Mutating a nanobody against Paenibacillus exosporium protein C

The target was exosporium protein C from Paenibacillus, and the sequence used may represent a single domain of it.

Target sequence: MAFTTGYMTNTRDFGTACSNVVVNLVNEDTVNAATVTIQIFFSLVPDTKIPLYVTSVNVPANSIARRTFFIQGVLAYEVQYNVVAAVPSNVVLSNFGLDQFGNVVQEHRVLQSELTTIAVLSPVS

Starting nanobody sequence: EVQLVESGGGLVQPGGSLRLSCAASGFTFSRRDDIGWVRRAPGKGEELVARIFLFNGFTSYADSVKGRFTISADISKNTAYLQMNSLRVEDTAVYYCARILALTDDGGVDADYWGQGTLVTVSS

Predicted starting complex, target first:
């Protein structure tokens, strides 16, 4: 089951808003582990997007995992997820942008309810 | 057959300098790569020392090395570098080059490619 944040603008009047994206993966399944693939993209040209980071994370039953991705100076980004689990709805995803001081940037918060379901992850090759 | 190969380690006196190199083979550095140096000293955990984001050249450093170490990259040579100045005994460690994907919640590093490590010994 795959999801996207959509394309998120990271510009401000001077520089960029977020230096990092923190991804929180929560597995509410009490028995089964889940695997979450995380893909982060940015654009070089108007009609394409390019993978910036690609990783897969195993989240044990009744557990969390956190990943912090460096995005300093990136003007826009998209976070995509693919969830492989016995019950995918037991996996709760969120991501937060952090500024250069480690503070949460409220406008760069994406909760599970704000994610858009997509049929398949974008290609990374 | 993807490799990162470190070189430039050795024995140096406190206050001295070394330059480490990290050459990629089996792939080429691209603007999407986040290259870093991680060190491990005996009896201590891993420490992410420096990283460079090749998209725009931005860098970050551990507080323990700020102002003394400089990370850089030469994409045309497929190589990243760590210039280590004003070396201290506590900088003694095996230094690993890595292509970094993310930081983990325990302060560790999620990386898909690692070098073999190069030993730096700072001793008077």
């Amino acid at each position: 089951m795959a999801f996207t944040t959509g394309y998120m603008t990271n510009t401000r009047d001077f520089g960029t808003a977020c230096s990092n994206v923190v991804v929180n993966l929560v597995n509410e399944d009490t028995v089964n582990a889940a695997t979450v693939t995380i893909q982060i993209f940015f654009s070089l040209v108007p009609d394409t997007k390019i993978p910036l980071y690609v990783t897969s994370v195993n989240v044990p039953a009744n557990s969390i995992a956190r990943r912090t991705f460096f995005i300093q100076g990136v003007l826009a980004y998209e976070v995509q997820y693919n969830v492989v689990a016995a019950v995918p709805s037991n996996v709760v995803l969120s991501n937060f942008g952090l500024d250069q001081f480690g503070n949460v940037v409220q406008e760069h918060r994406v909760l599970q309810s704000e994610l858009t379901t997509i049929a398949v992850l974008s290609p990374v090759s | 057959e993807v490799q990162l190969v470190e070189s430039g380690g050795g024995l140096v006196q406190p206050g001295g300098s070394l330059r480490l190199s990290c050459a990629a083979s089996g792939f080429t550095f691209s603007r999407r790569d986040d290259i870093g140096w991680v060190r491990r000293a005996p009896g201590k955990g891993e420490e992410l020392v420096a990283r460079i984001f090749l998209f725009n050249g931005f860098t970050s450093y551990a507080d323990s090395v700020k102002g003394r170490f400089t990370i850089s990259a030469d994409i045309s040579k497929n190589t990243a570098y760590l210039q280590m100045n004003s070396l201290r005994v506590e900088d003694t460690a095996v230094y690993y080059c890595a292509r970094i994907l993310a930081l983990t919640d325990d302060g560790g590093v999620d990386a898909d490619y690692w070098g073999q490590g190069t030993l730096v010994t700072v001793s008077s």

The site lay mostly on strands of the target, taking in F42, P51 to T55 and A65 to F70, along with loop residues L44 and Q72 to V74. It offered aromatic and aliphatic side chains as well as the positive charges of R66 and R67. The nanobody met it with all three of its binding loops, CDR1, CDR2 and CDR3. Residues are numbered sequentially along each chain, not by an antibody scheme.

Every structure and every judgment of binding here came from computation, not experiment. Each variant was made from the best design so far and compared with it.

Variant 1. L101D, in CDR3, left predicted binding essentially unchanged. The leucine had rested against target T55, and the aspartate did the same. The two side chains have a similar branched shape but very different polarity, which suggests that this contact did not depend on a hydrophobic residue. The starting design remained the best so far.

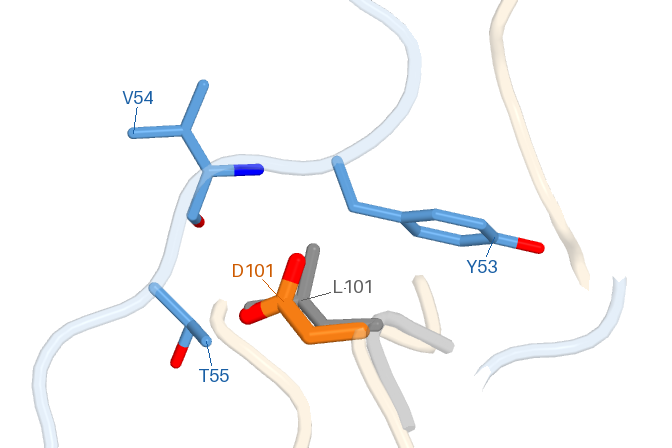
L101D beside target Y53, V54 and T55, with the old side chain in gray, the new one in orange and target residues in blue. Only one of the repeated predictions is pictured each time, with dashes for its possible hydrogen bonds; only those that persist from model to model count as bonds in the text.

Variant 2. With R31L in CDR1, computed binding stayed about level, and the mutation was not kept. The arginine had touched target L44, whereas the leucine found no lasting partner. Binder D105 gained a salt bridge to target R66, but binder D34 lost its hydrogen bond to target Y53, and binder R51 and F53 lost contact with target F70 and V74, respectively. These changes may have offset one another.

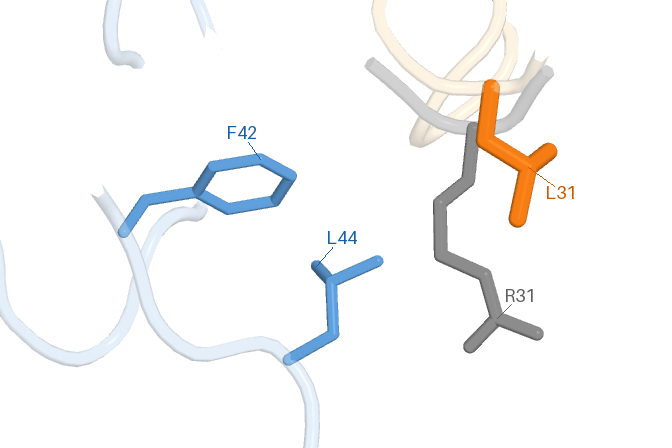
R31L, shown with target F42 and L44.

Variant 3. D110W, in CDR3, made predicted binding far weaker and was discarded. The aspartate had formed a hydrogen bond with target T55 and a salt bridge with target R67. With tryptophan, the complex could not be modelled reliably, so no new contacts could be assigned. A bulky, uncharged ring was probably a poor substitute for a small acid between these polar partners.

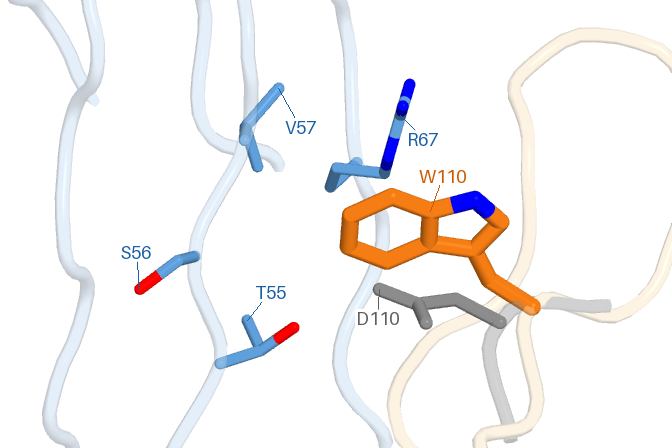
D110W near target T55, S56, V57 and R67.

Variant 4. Computed binding went up with F58A, in CDR2. The phenylalanine had lain against target F70, Q72 and G73. Alanine gave up G73 but kept the others, and binder S60 now reached target F70 as well. Removing the ring may have let this stretch of the nanobody settle more comfortably on the target. F58A was carried forward in the new best design so far.

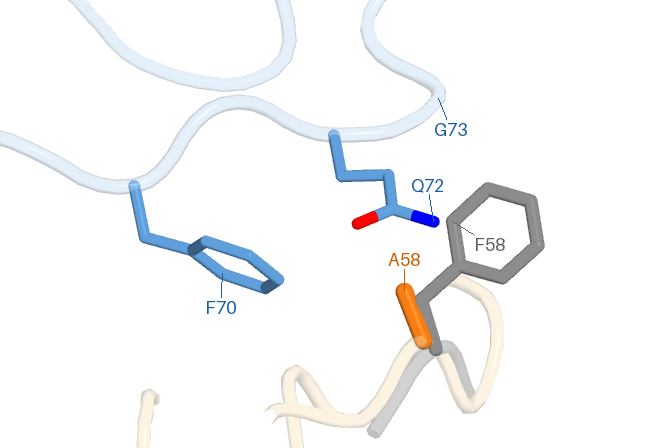
F58A alongside target F70, Q72 and G73.

Variant 5. The CDR1 mutation D34I was far inferior by the score and was dropped. Aspartate had both touched target Y53 and hydrogen-bonded to it; isoleucine kept only the touch. Contacts also shifted around binder R32, R51, F53 and F55. A small polar partner for the tyrosine seemed to be preferred, although variant 2 had lost the same bond without a net penalty, so isoleucine's branched bulk may also have mattered.

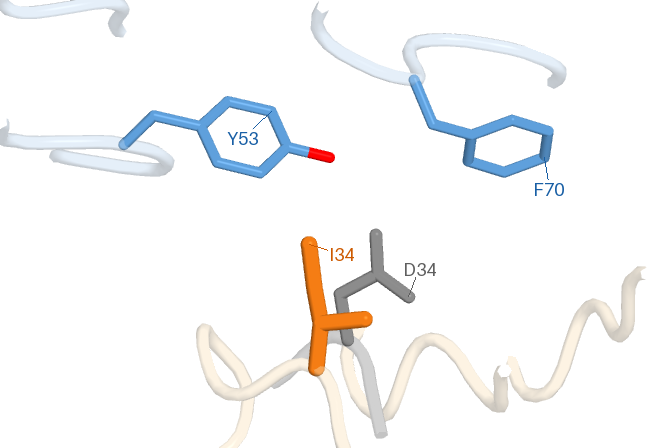
D34I with target Y53 and F70.

Variant 6. D110E, in CDR3, made little difference to predicted binding and was not adopted. Glutamate preserved both the hydrogen bond to target T55 and the salt bridge to target R67, while binder F53 picked up a contact with target I71. Set beside the tryptophan result, this suggested that the position could absorb a little extra length when the acidic group was retained.

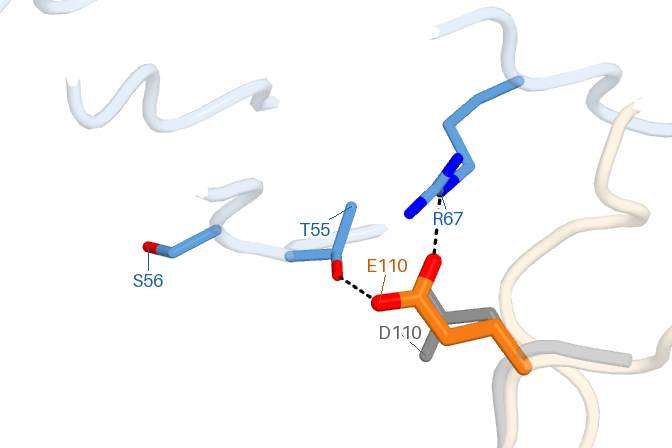
D110E next to target T55, S56 and R67.

Variant 7. Predicted binding was reduced by D105R, in CDR3, so the aspartate stayed. In the best design so far, it lay against target R66, forming a salt bridge and a hydrogen bond between the backbones. Arginine only grazed R66, and the nanobody shifted. Among other changes, binder R32 left target F42 and hydrogen-bonded to the backbone of target V124, and binder D34 lost its bond to target Y53. Repulsion between like charges was a plausible cause.

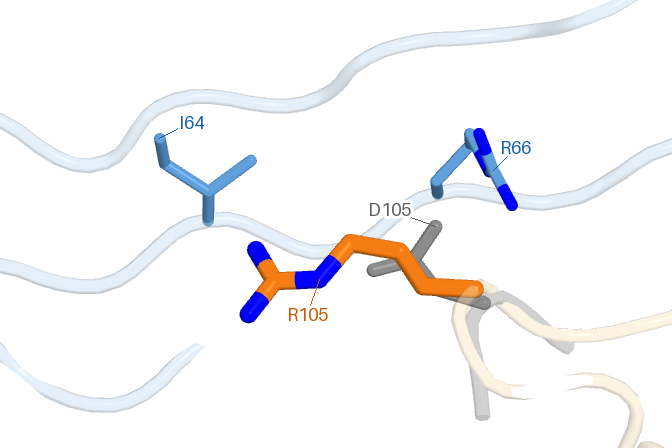
D105R in the vicinity of target I64 and R66.

Variant 8. L101T, in CDR3, sent computed binding down and was rejected. Leucine had sat against target T55, but threonine merely brushed target Y53, V54, T55 and F69, and binder S60 lost touch with target F70. Since aspartate had been tolerated here, albeit before F58A, polarity alone was an unlikely explanation. Threonine's shorter reach and its branch next to the backbone may have fitted less well.

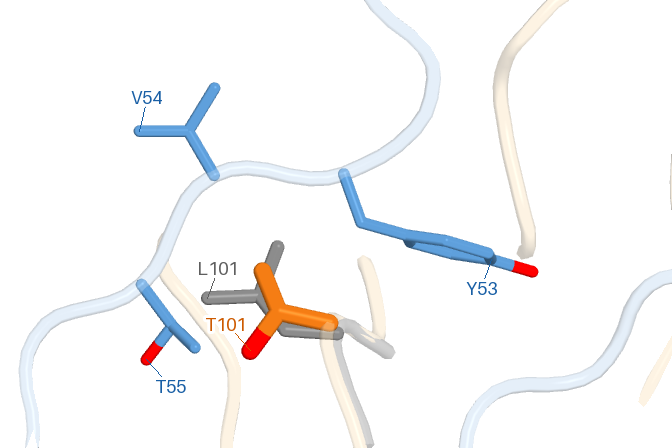
L101T, shown with target Y53, V54 and T55.

Variant 9. R51W, in CDR2, was about equal by the score and was not retained. Tryptophan leaned on target F70 as arginine had, while the contact between binder S60 and that ring disappeared. Arginine and tryptophan both end in flat groups able to lie against an aromatic ring, which may be why either served.

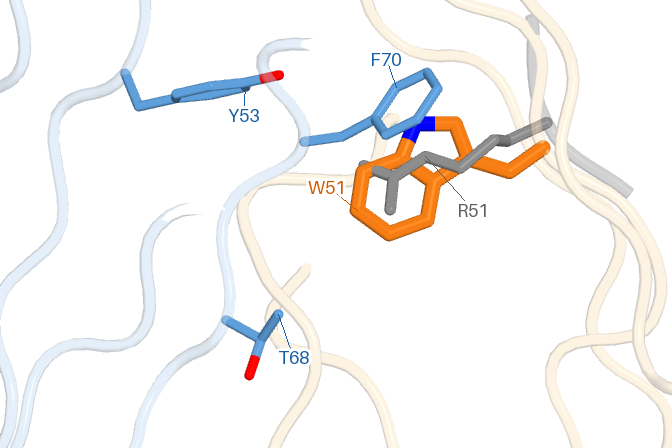
R51W near target Y53, T68 and F70.

Variant 10. Predicted binding held roughly steady after F55A, in CDR2. Alanine still touched target F42 and L44, as the phenylalanine had, and binder F53 gained a contact with target F42. The large ring therefore appeared dispensable on this hydrophobic patch, perhaps in part because a neighbor compensated. The best design so far kept its phenylalanine.

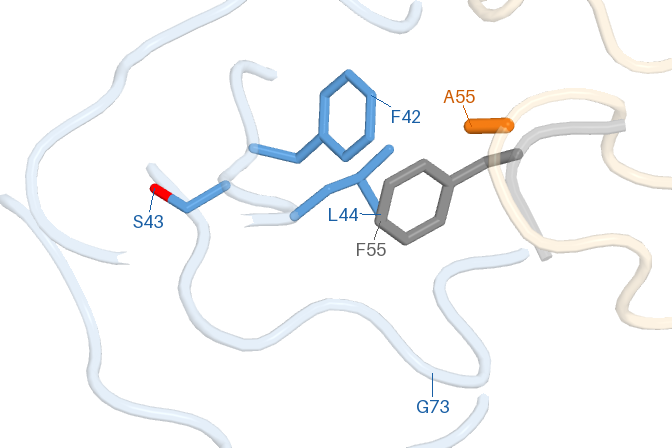
F55A beside target F42, S43, L44 and G73.

Variant 11. R31I, in CDR1, left computed binding about where it was and was not carried forward. Isoleucine maintained the contact that arginine had made with target L44. As leucine had earlier lost that contact at no clear cost, neither the charge nor the packing at this binder position seemed to contribute much.

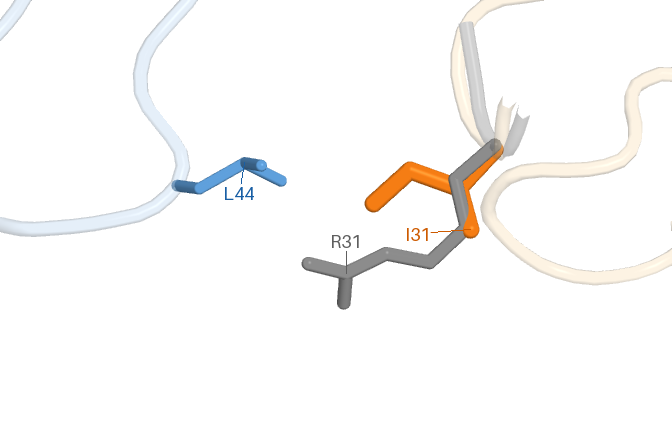
R31I with target L44.

Variant 12. Computed binding went down sharply with F55W, in CDR2, and the mutation was discarded. Tryptophan met the same target residues as phenylalanine, F42 and L44, so the contacts did not explain the drop. Given that alanine was tolerated, one inference is that this position had an upper limit on size.

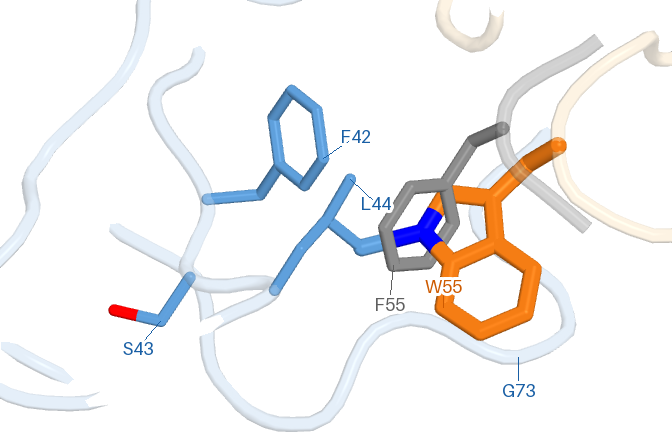
F55W beside target F42, S43, L44 and G73.

Variant 13. After T104A, in CDR3, predicted binding was effectively unchanged. Alanine lay against target R67 just as threonine had, implying that the threonine's hydroxyl and methyl groups added little to the interface. The best design so far stayed as it was.

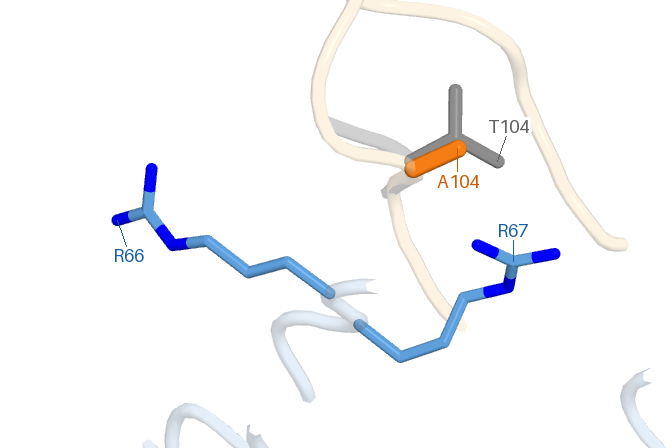
T104A next to target R66 and R67.

Variant 14. The CDR3 mutation L103Y gave weaker predicted binding and was set aside. The backbone hydrogen bond to target T68 survived, and tyrosine added packing against that residue. Binder F55 and D110 also gained packing with target V74 and R67, respectively. However, D110 lost its hydrogen bond to target T55, binder A58 left target Q72, and binder S60 left target F70. Accommodating the larger ring may have cost more elsewhere than it gained locally.

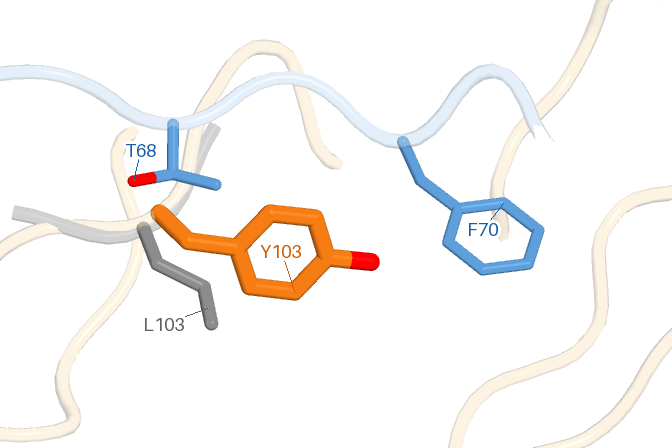
L103Y alongside target T68 and F70.

Variant 15. D106S, in CDR3, was neither clearly superior nor inferior by the score and was not kept. Neither aspartate nor serine made a persistent contact with the target, so removing the charge presumably had little to disturb at the interface.

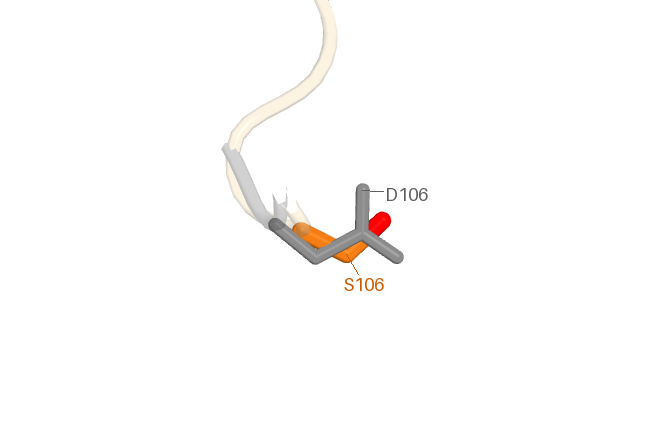
D106S, with no target residue close enough to be drawn.

Variant 16. Predicted binding was greatly reduced by A58N, in CDR2, and alanine remained. Alanine had nestled against target F70 and Q72. Asparagine kept the F70 contact and replaced the Q72 packing with a hydrogen bond to that residue's backbone, which did not by itself account for the loss. Because phenylalanine had also fared worse than alanine, space may have been tight, and the new bond may not have repaid the cost of stripping water from an amide.

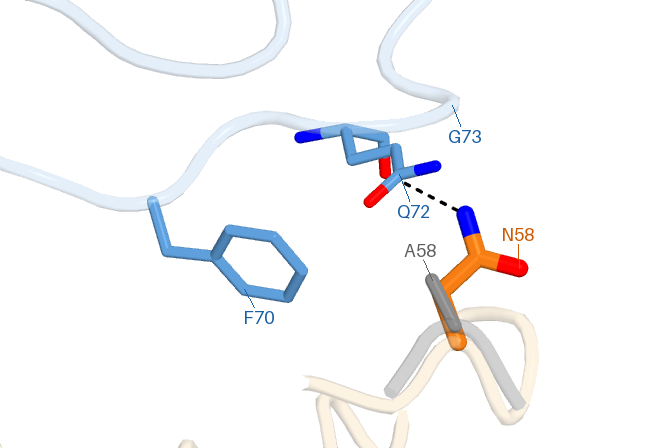
A58N near target F70, Q72 and G73.

Variant 17. F53L, in CDR2, improved predicted binding. Phenylalanine had contacted target L52, F70 and V74, whereas leucine touched only F70, and binder F55 took up the contact with target V74. A smaller, still hydrophobic side chain may have allowed the loop to fit better, though the contacts alone did not establish this. F53L joined F58A in the best design so far.

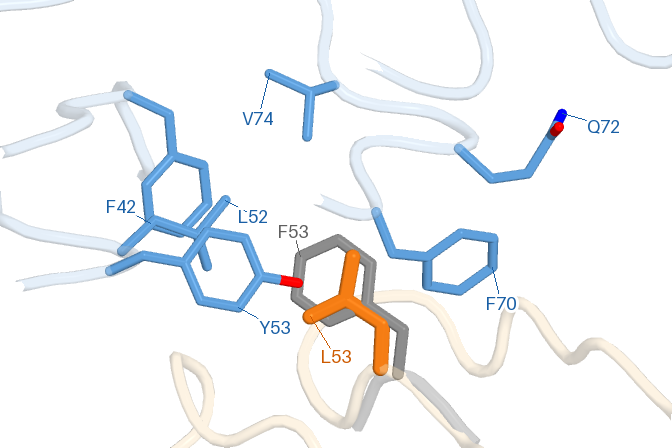
F53L among target F42, L52, Y53, F70, Q72 and V74.

Variant 18. With N56R, in CDR2, computed binding was much the same, and the mutation was not adopted. Asparagine's hydrogen bond to the backbone of target Q72 gave way to arginine contacts with target G73 and L75. Binder F55 also reached target G73, while binder D110 lost its salt bridge to target R67. The added packing may have balanced the lost polar interactions.

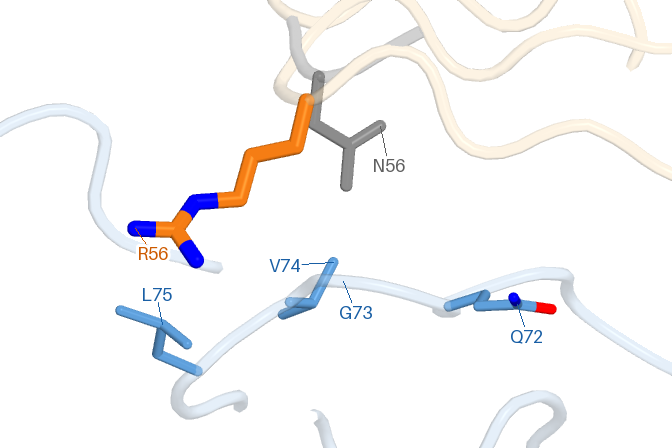
N56R, shown with target Q72, G73, V74 and L75.

The best design overall carried F53L and F58A, and its predicted binding was far stronger than that of the starting nanobody. Its interface was modelled with confidence.

Final sequence: EVQLVESGGGLVQPGGSLRLSCAASGFTFSRRDDIGWVRRAPGKGEELVARILLFNGATSYADSVKGRFTISADISKNTAYLQMNSLRVEDTAVYYCARILALTDDGGVDADYWGQGTLVTVSS

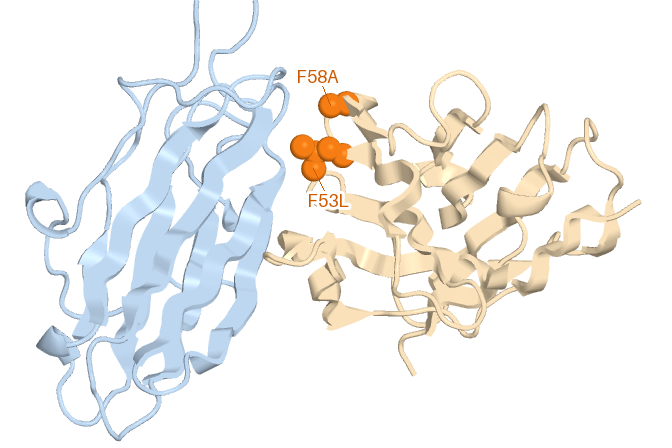
The whole final complex, with the target in pale blue, the nanobody in pale orange and the side chains changed by F53L and F58A as orange spheres.

Taken together, the predictions favored a binder that surrounded target F70 without excess bulk. Binder R51, L53, A58 and S60 all touched that ring, and both gains came from trimming a phenylalanine, to leucine at position 53 and alanine at position 58. Position 51 accepted arginine or tryptophan. Binder position 55 covered target F42 and L44 about equally well with phenylalanine or alanine.

Around this hydrophobic center, the predictions favored keeping the binder's acids: aspartate at 34 for target Y53, aspartate at 105 beside target R66, and aspartate or glutamate at 110 for target T55 and R67. Leucine suited binder position 103, whose backbone bonded to target T68, and either leucine or aspartate served at 101. Binder positions 31, 56, 104 and 106 tolerated the mutations tried.

The binder changes to avoid, by these predictions, were above all tryptophan at 55 or 110, isoleucine at 34 and asparagine at 58, followed by arginine at 105, threonine at 101 and tyrosine at 103. Computed binding at this site appeared to depend more on side chains of suitable size and charge than on added contacts.